Minibinder design against a TerB family tellurite resistance protein

The surface that the binder covered on its target, a TerB family tellurite resistance protein, was made of helices and their adjoining loops, with charged and nonpolar side chains close together. All structures and binding outcomes described here came from computation, and none was measured.

Target sequence: MLNKGLRDEESIRIDNVLKTLRSLDFVPKLLTDDEKFNIENQLKEFGLNIESLTDYQNEELITLLIRCHLDFNQLEQFADFLMEFSKTENYDFENKALTLYQYIHQESKVFSFGINAKIASAKNK

Starting minibinder, 66 residues: SEELEAEIEELIEDAEFYIRMLRKFLEELREDPDSEHVRRRAEFFRAEIMDTLMAIEELREEMAQQ

The two are predicted to dock like this:
Amino acid sequence: MLNKGLRDEESIRIDNVLKTLRSLDFVPKLLTDDEKFNIENQLKEFGLNIESLTDYQNEELITLLIRCHLDFNQLEQFADFLMEFSKTENYDFENKALTLYQYIHQESKVFSFGINAKIASAKNK
Amino acid sequence: SEELEAEIEELIEDAEFYIRMLRKFLEELREDPDSEHVRRRAEFFRAEIMDTLMAIEELREEMAQQ
Repeated sequence: MLNKGLRDEESIRIDNVLKTLRSLDFVPKLLTDDEKFNIENQLKEFGLNIESLTDYQNEELITLLIRCHLDFNQLEQFADFLMEFSKTENYDFENKALTLYQYIHQESKVFSFGINAKIASAKNK
Repeated sequence: SEELEAEIEELIEDAEFYIRMLRKFLEELREDPDSEHVRRRAEFFRAEIMDTLMAIEELREEMAQQ
């Protein structure tokens, strides 16, 4: 078993990355260079950038995030970020977010009204 | 067994990812040698590689008993 202290520190670091990504204000316009830089600076902690995020298959993204040790709550927060990011003019990550929500619903074995509501919302957009 | 072989293949893919991450952060550490953050990131991925290799070895030993 790997060092639990290192895994706990990683989880806190993941929370901080997700908090930063979710604090960004996405509006229906093109991203500025500064906004892209901020997003990419956070995504690199998962080995991602905007291009690779676009290019991964939905299931490949899930596999990558699991390799980074995101738990179900953190996977949900990443999907929430993708939904907000999809408000921008040239990016549409709604299918990836939907796939993450569906994965959480199916695999967590914990029922969540919040997840079910998010799945319904993602399908209707 | 096909199940053990598939599990080993998955672990190899995991190791490849952790190696890519380690390389990335070691390159960043070369550019910023005093960064505690980058050093901790490299240490984390080094530990993940070691854990993954141990898991592969354990599965290979299990396969050898079959």

Near the target's N-terminus, Met1, Leu2 and Leu6 lay beside the charged Arg7, Glu10 and Arg13. Another stretch ran from Lys44 through Glu45 and Phe46 to Gly47, and a further patch held Leu64, Arg67, Cys68 and His69.

The binder met this surface with two helices. From helix 1, Glu13, Asp14, Phe17 and Tyr18 gathered around target Arg67, while Met21, Lys24 and Glu28 lay along target residues 44 to 47. From helix 2, His37, Arg40, Arg41, Phe44 and Glu48 faced the target's N-terminal helix, Glu45 and His69. Each variant was made from the best design so far, called the reference, and compared with it. Substitutions always refer to the binder.

With the starting design as the baseline, p.Met21Gln plus p.Glu48Lys sharply lowered predicted affinity. Binder Met21 had rested against target Phe46 and Gly47, and binder Glu48 had formed a salt bridge with target Arg7 and a hydrogen bond with His69. The variant could not be placed reliably on the target. A lysine facing Arg7 would plausibly be repelled, although its effect could not be separated from that of the more polar residue at 21.

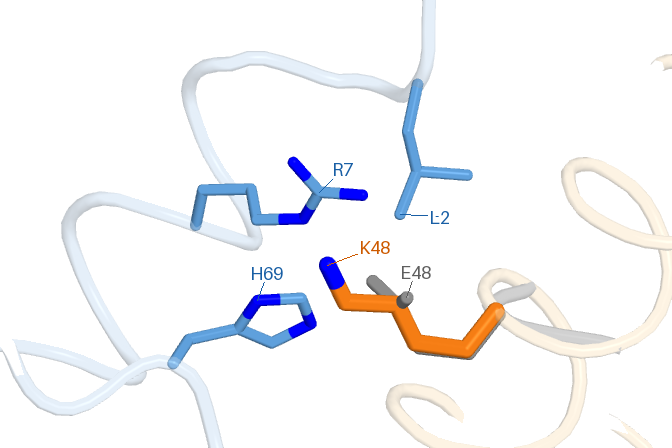
The p.Glu48Lys substitution laid onto the reference pose, with the old side chain in gray, the new one in orange and target Leu2, Arg7 and His69 in blue. Here and below, any dashes link polar atoms that lie close in one sampled model; the description keeps to bonds found in a majority of the models.

The pair p.Asp14Glu and p.Phe25Met greatly weakened modelled affinity. On helix 1, Asp14 had been salt-bridged to target Arg67, and Phe25 had only grazed target Lys44 and Glu45. No dependable binding arrangement emerged. The longer acid may have fitted Arg67 poorly, or the ring at 25 may have mattered more than its light contact suggested.

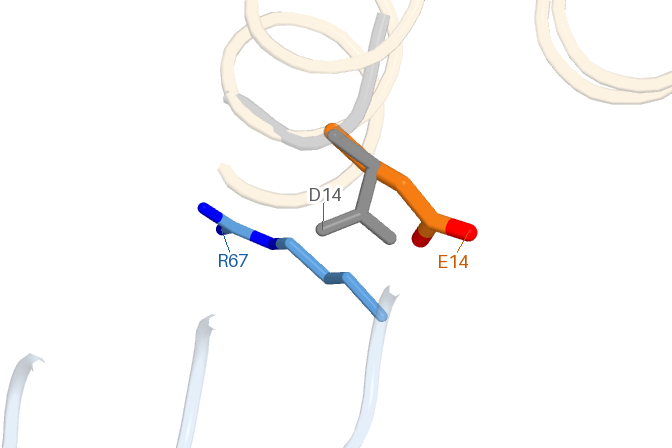
The p.Asp14Glu substitution beside target Arg67.

In the predictions, p.Glu10Ala with p.Arg41Glu appeared to compromise binding severely. The binder's Glu10 had scarcely reached target Arg67, whereas its Arg41 had formed salt bridges with target Glu10 and Glu45. The variant's position on the target was uncertain. Placing an acid between those target acids seemed the likelier cause, though it was not tested alone.

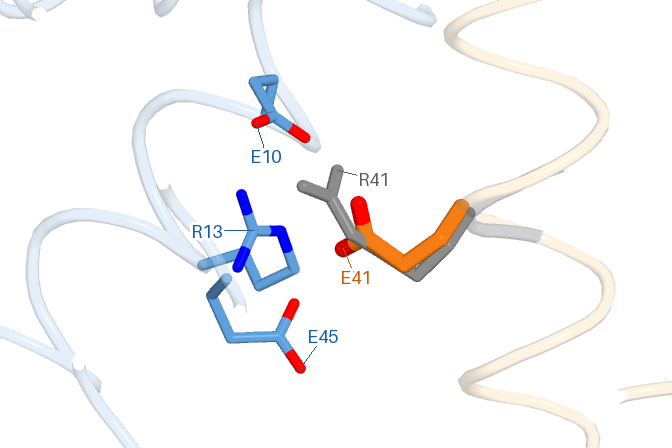
The p.Arg41Glu substitution laid onto the reference pose, with target Glu10, Arg13 and Glu45.

Adding p.Phe17Leu and p.Ala47Leu was predicted to make binding much weaker. Binder Phe17 had lain across target Leu64, Arg67 and Cys68, and the smaller leucine no longer reached Cys68. On helix 2, Ala47 had brushed target Leu2 and Leu6, while Leu47 brushed only Leu6. The variant probably gave up useful aromatic coverage at 17 and gained nothing from the extra bulk at 47.

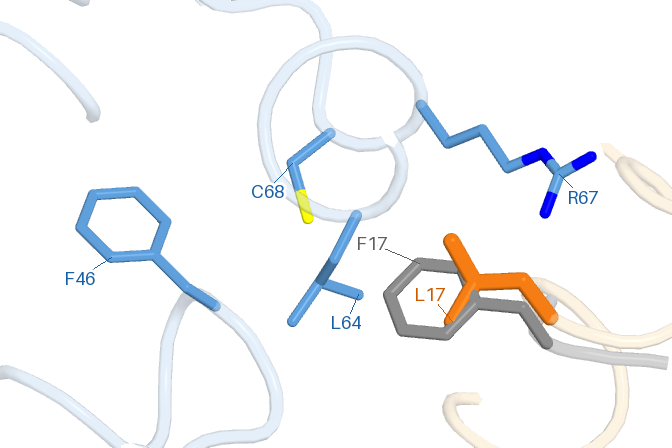
The p.Phe17Leu substitution with target Phe46, Leu64, Arg67 and Cys68.

Computed against the reference, still the starting design, p.Phe25Trp came out positive for binding. Where phenylalanine had only skimmed target Lys44 and Glu45, tryptophan settled against both. Charged side chains have nonpolar stems, and the larger indole ring probably covered these more fully. This variant became the reference.

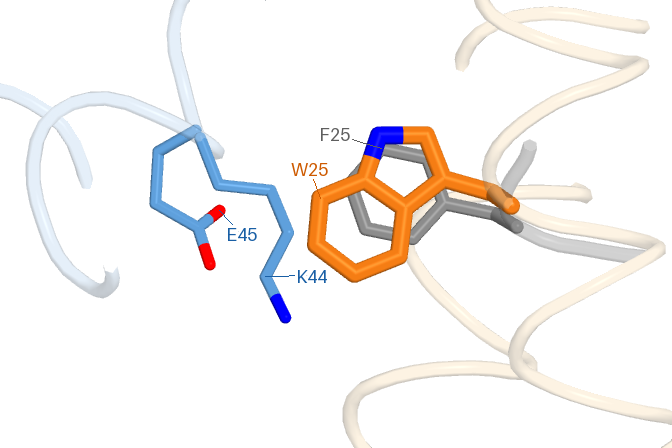
The p.Phe25Trp substitution beside target Lys44 and Glu45.

With p.Met54Glu, the design ranked alongside the reference in predicted binding. On helix 2, Met54 had leaned on target Met1, and the glutamate hydrogen-bonded to that residue's backbone instead. Trading a nonpolar contact for a polar one at the end of the target chain seemed roughly even, and the substitution was not kept.

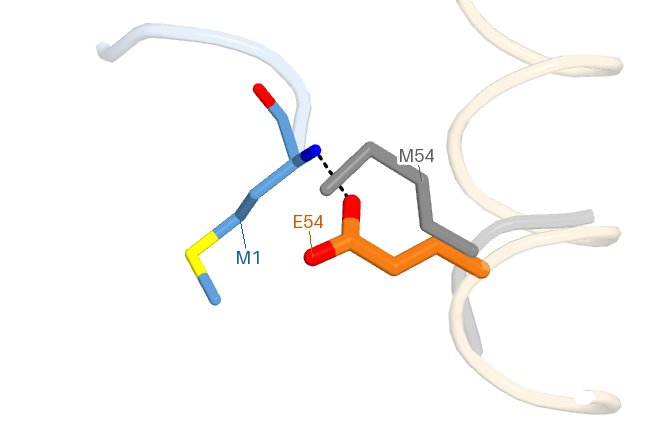
The p.Met54Glu substitution beside target Met1.

Relative to the reference, p.Phe44His with p.Glu48Asp lowered predicted affinity. Binder Phe44 had touched target Leu2, Glu10 and His69, but histidine retained only Glu10. Binder Asp48 still hydrogen-bonded to target His69, yet lost the contact with Leu2 and the salt bridge to Arg7. Binder Asp51 lost its own bridge to that arginine too. Both replacements were smaller, which suggested that helix 2 needed reach to span this part of the target.

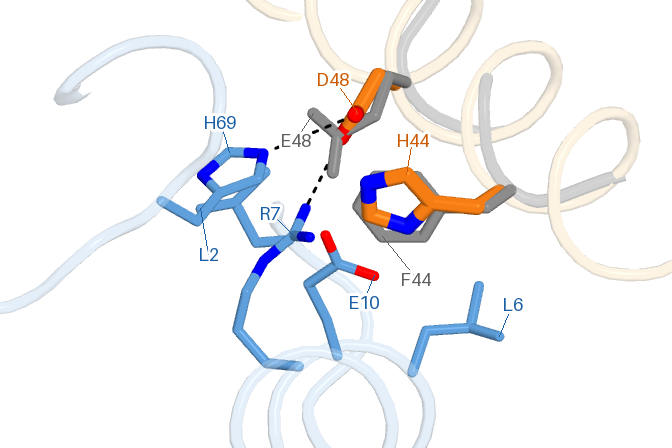
The p.Phe44His and p.Glu48Asp substitutions with target Leu2, Leu6, Arg7, Glu10 and His69.

Together, p.Trp25Lys and p.Phe44Lys weakened computed affinity by a wide margin. They removed the ring lying on target Lys44 and Glu45 and the ring lying on target Leu2, Glu10 and His69, and the variant found no well-defined fit. Although each site had a target acid nearby, a flexible, charged lysine was presumably a poor substitute for a broad aromatic face at one or both.

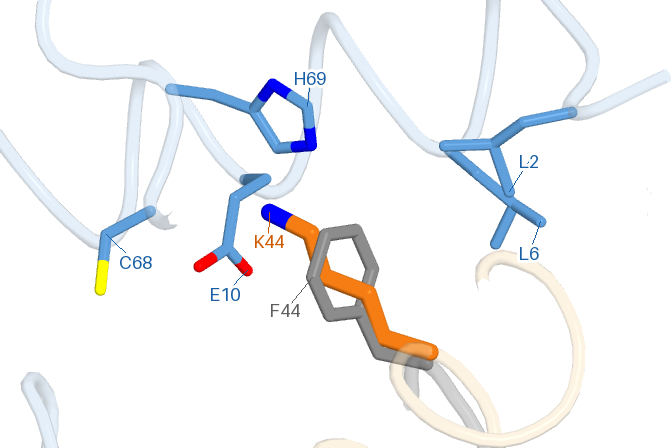
The p.Phe44Lys substitution laid onto the reference pose, with target Leu2, Leu6, Glu10, Cys68 and His69.

As modelled, p.Arg41His with p.Asp51Glu appeared to compromise binding heavily. Binder His41 made hydrogen bonds to target Glu10 and Glu45 in place of the arginine's salt bridges. Binder Glu51 kept the bridge to target Arg7 and exchanged contact with Leu2 for a hydrogen bond to Asn3. Elsewhere, binder Trp25 slipped off target Lys44, while binder Asp14, Phe44 and Glu48 gained contacts. Those gains did not compensate, perhaps because a mostly neutral histidine could not balance the target's acids.

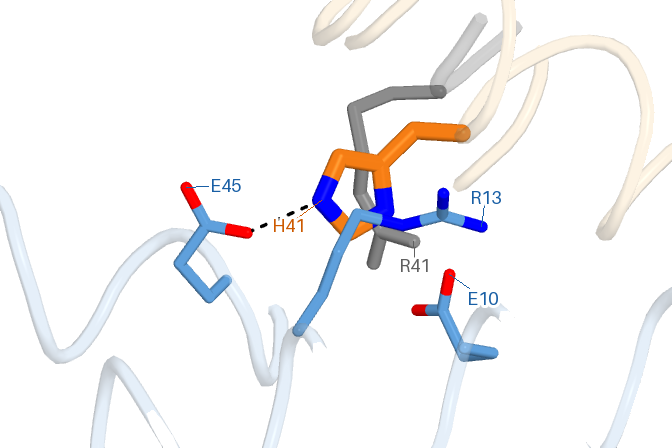
The p.Arg41His substitution with target Glu10, Arg13 and Glu45.

Introducing p.Met21Gln and p.Arg40Ile was predicted to leave binding far weaker. In the reference, Met21 sat against target Gly47 and Arg40 formed a salt bridge with target Glu9. No trustworthy complex was obtained for the variant. Glutamine at 21 had now featured in two large losses, which hinted that a polar amide was unsuitable there, but each time its partner substitution had also removed a salt bridge.

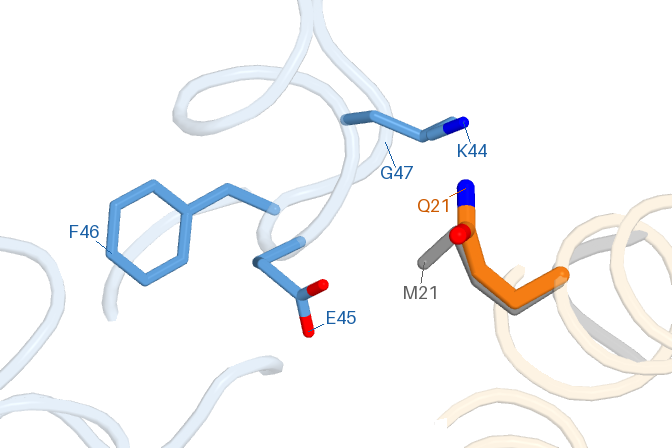
The p.Met21Gln substitution laid onto the reference pose, with target Lys44, Glu45, Phe46 and Gly47.

The computed outcome for p.Met21Trp was strongly negative for binding. Replacing the methionine next to target Gly47 was enough by itself to leave the binder without a reliable placement. Tryptophan is largely nonpolar but also bulky and rigid, so it may not have fitted so close to the target backbone. Taken with the glutamine variants, this suggested a site for a slim, flexible, nonpolar side chain.

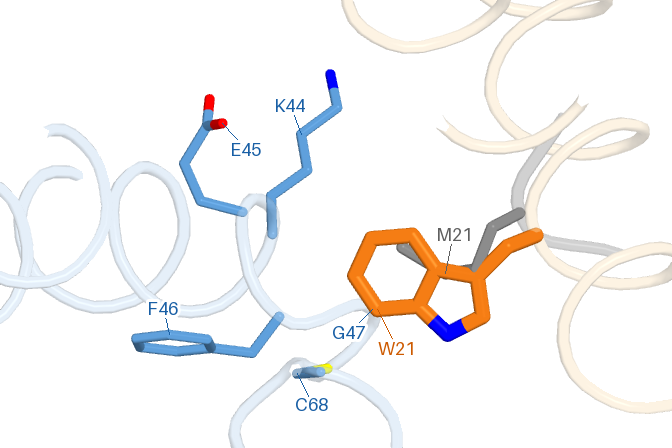
The p.Met21Trp substitution with target Lys44, Glu45, Phe46, Gly47 and Cys68.

With p.Phe17Gly and p.Glu48Trp, the design ranked far below the reference in predicted binding. Glycine left no side chain to cover target Leu64, Arg67 and Cys68, and tryptophan put an uncharged ring where the binder's acid had paired with target Arg7 and His69. How the variant would sit on the target remained unclear, and either substitution could have been responsible.

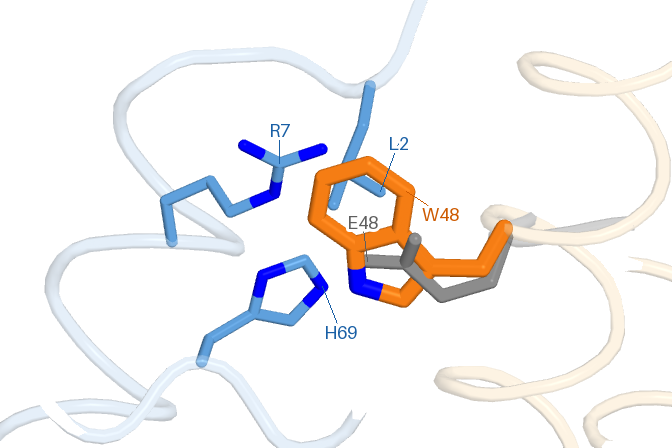
The p.Glu48Trp substitution laid onto the reference pose, with target Leu2, Arg7 and His69.

With the reference as the baseline, p.Glu13Gly and p.Lys24Glu raised predicted affinity. On helix 1, Glu13 had been salt-bridged to target Arg67, which glycine hardly reached. Binder Lys24 no longer engaged target Lys44 as it had at the start, and both it and the new glutamate made only glancing contact with target Gly47. These contacts did not explain the gain. An acid at 24 may have suited the nearby positive charge of target Lys44, but neither substitution was tested alone. Both were carried forward, with Trp25, in the new reference.

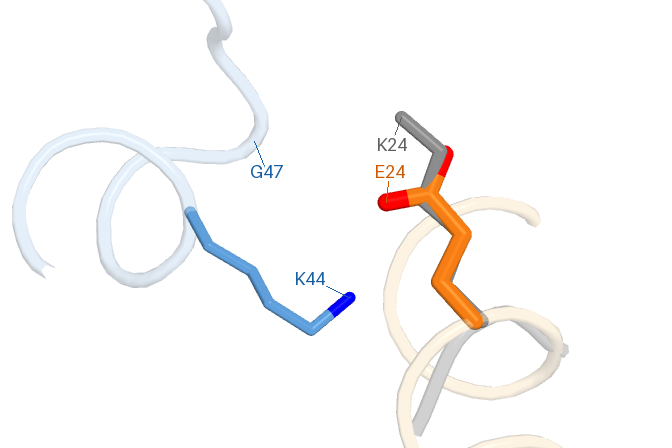
The p.Lys24Glu substitution with target Lys44 and Gly47.

The pair p.Asp14Thr and p.Arg20Lys left modelled affinity about as it was. Binder Thr14 hydrogen-bonded to target Arg67 in place of the aspartate's salt bridge, and binder Glu10 picked up a bridge to that arginine. Binder Lys20 lacked the hydrogen bond that Arg20 had made to the backbone of target Gly47, and binder Phe44 lost touch with target Leu2. The new contacts around Arg67 may have offset these losses. Neither substitution was kept.

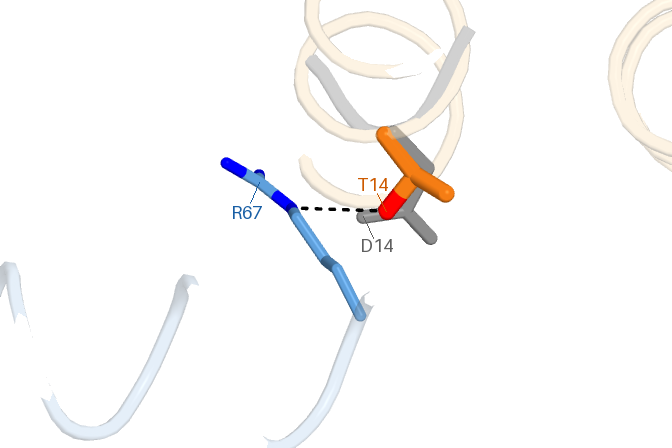
The p.Asp14Thr substitution beside target Arg67.

In the predictions, p.Glu48Ile appeared to compromise binding badly. Isoleucine still lay against target Leu2 and His69, but could form neither the salt bridge to Arg7 nor the hydrogen bond to His69. Binder Phe44 also came away from His69. This lone substitution suggested that filling the space was insufficient and that the glutamate's polar interactions mattered.

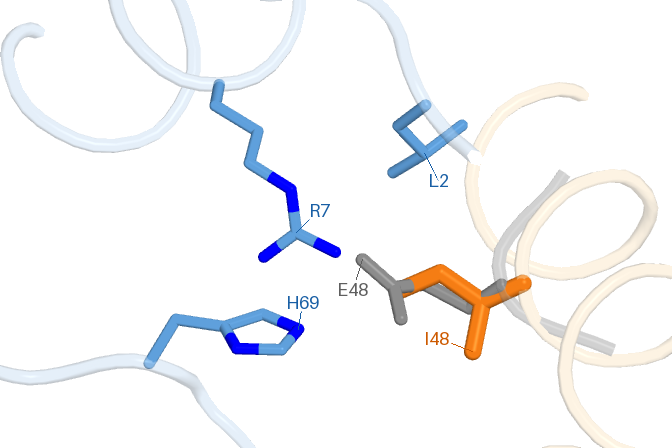
The p.Glu48Ile substitution with target Leu2, Arg7 and His69.

Adding p.Arg20Tyr and p.Trp25Leu was predicted to make binding far weaker. Tyrosine gave up the hydrogen bond to the backbone of target Gly47, and leucine made no lasting contact where tryptophan had covered target Lys44 and Glu45. Binder His37 exchanged its hydrogen bond to target Glu45 for contact with Arg13, and binder Phe44 reached target Arg7. The result fitted a need for a large ring at 25, although the change at 20 may have contributed.

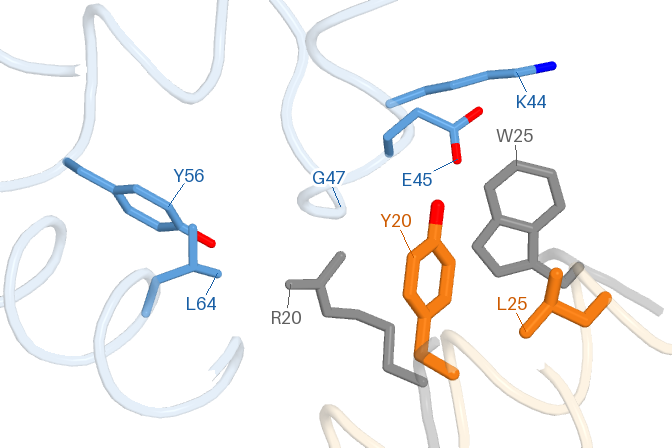
The p.Arg20Tyr and p.Trp25Leu substitutions with target Lys44, Glu45, Gly47, Tyr56 and Leu64.

Computed against the reference, p.Glu43His was flat for binding. On helix 2, Glu43 had had no consistent partner, whereas histidine rested on target Leu6. Binder Phe44 gained contact with target Arg7 and binder Met54 with target Leu2, but binder Phe44 and Glu48 both left Leu2. Contacts seemed to have been redistributed without net benefit, and the reference stayed unchanged.

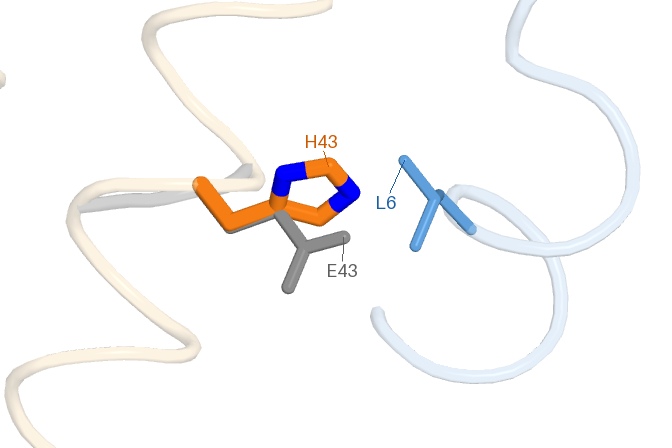
The p.Glu43His substitution beside target Leu6.

With p.Glu28Gln, the design ranked level with the reference as a predicted binder. The salt bridge from helix 1 to target Lys44 dwindled to a faint contact. Binder Phe44 also lost contact with target Leu2, and binder Asp51 lost some of its hold on target Met1 and Leu2. The bridge apparently contributed little, and the substitution was not kept.

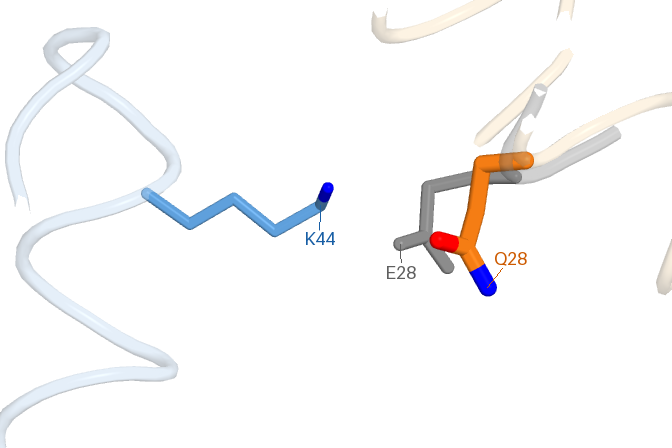
The p.Glu28Gln substitution beside target Lys44.

The best design overall carried p.Glu13Gly, p.Lys24Glu and p.Phe25Trp. It ranked far above the starting design in predicted binding, and its interface was modelled with confidence.

Final minibinder: SEELEAEIEELIGDAEFYIRMLREWLEELREDPDSEHVRRRAEFFRAEIMDTLMAIEELREEMAQQ

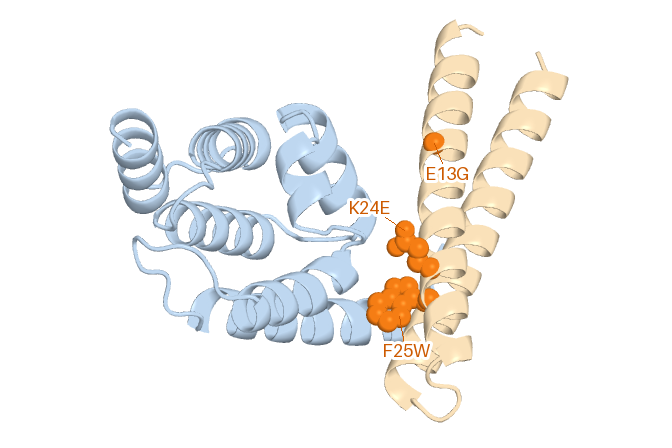
The whole final complex, with the target in pale blue, the binder in pale orange and the side chains that differ from the start as orange spheres.

On binder helix 1, the predictions favored an aromatic ring at 17 over target Leu64, Arg67 and Cys68, a slim nonpolar methionine at 21 beside target Gly47, and tryptophan at 25 across target Lys44 and Glu45. Glycine at 13 and glutamate at 24 were favored as a pair. On helix 2, they favored arginine at 41 between target Glu10 and Glu45, phenylalanine at 44 against target Glu10 and His69, and glutamate at 48 reaching target Arg7 and His69. The evidence was most direct at 21, 25 and 48, where single substitutions changed the outcome, while the preferences at 17, 41 and 44 were inferred from paired ones.

Binder positions 28, 43 and 54 tolerated the replacements tried, as did 14 and 20 when given threonine and lysine together. The predictions argued against a bulky ring at 21, against shrinking or replacing the aromatic side chains with charged ones, and against removing or reversing the charges at 41 and 48.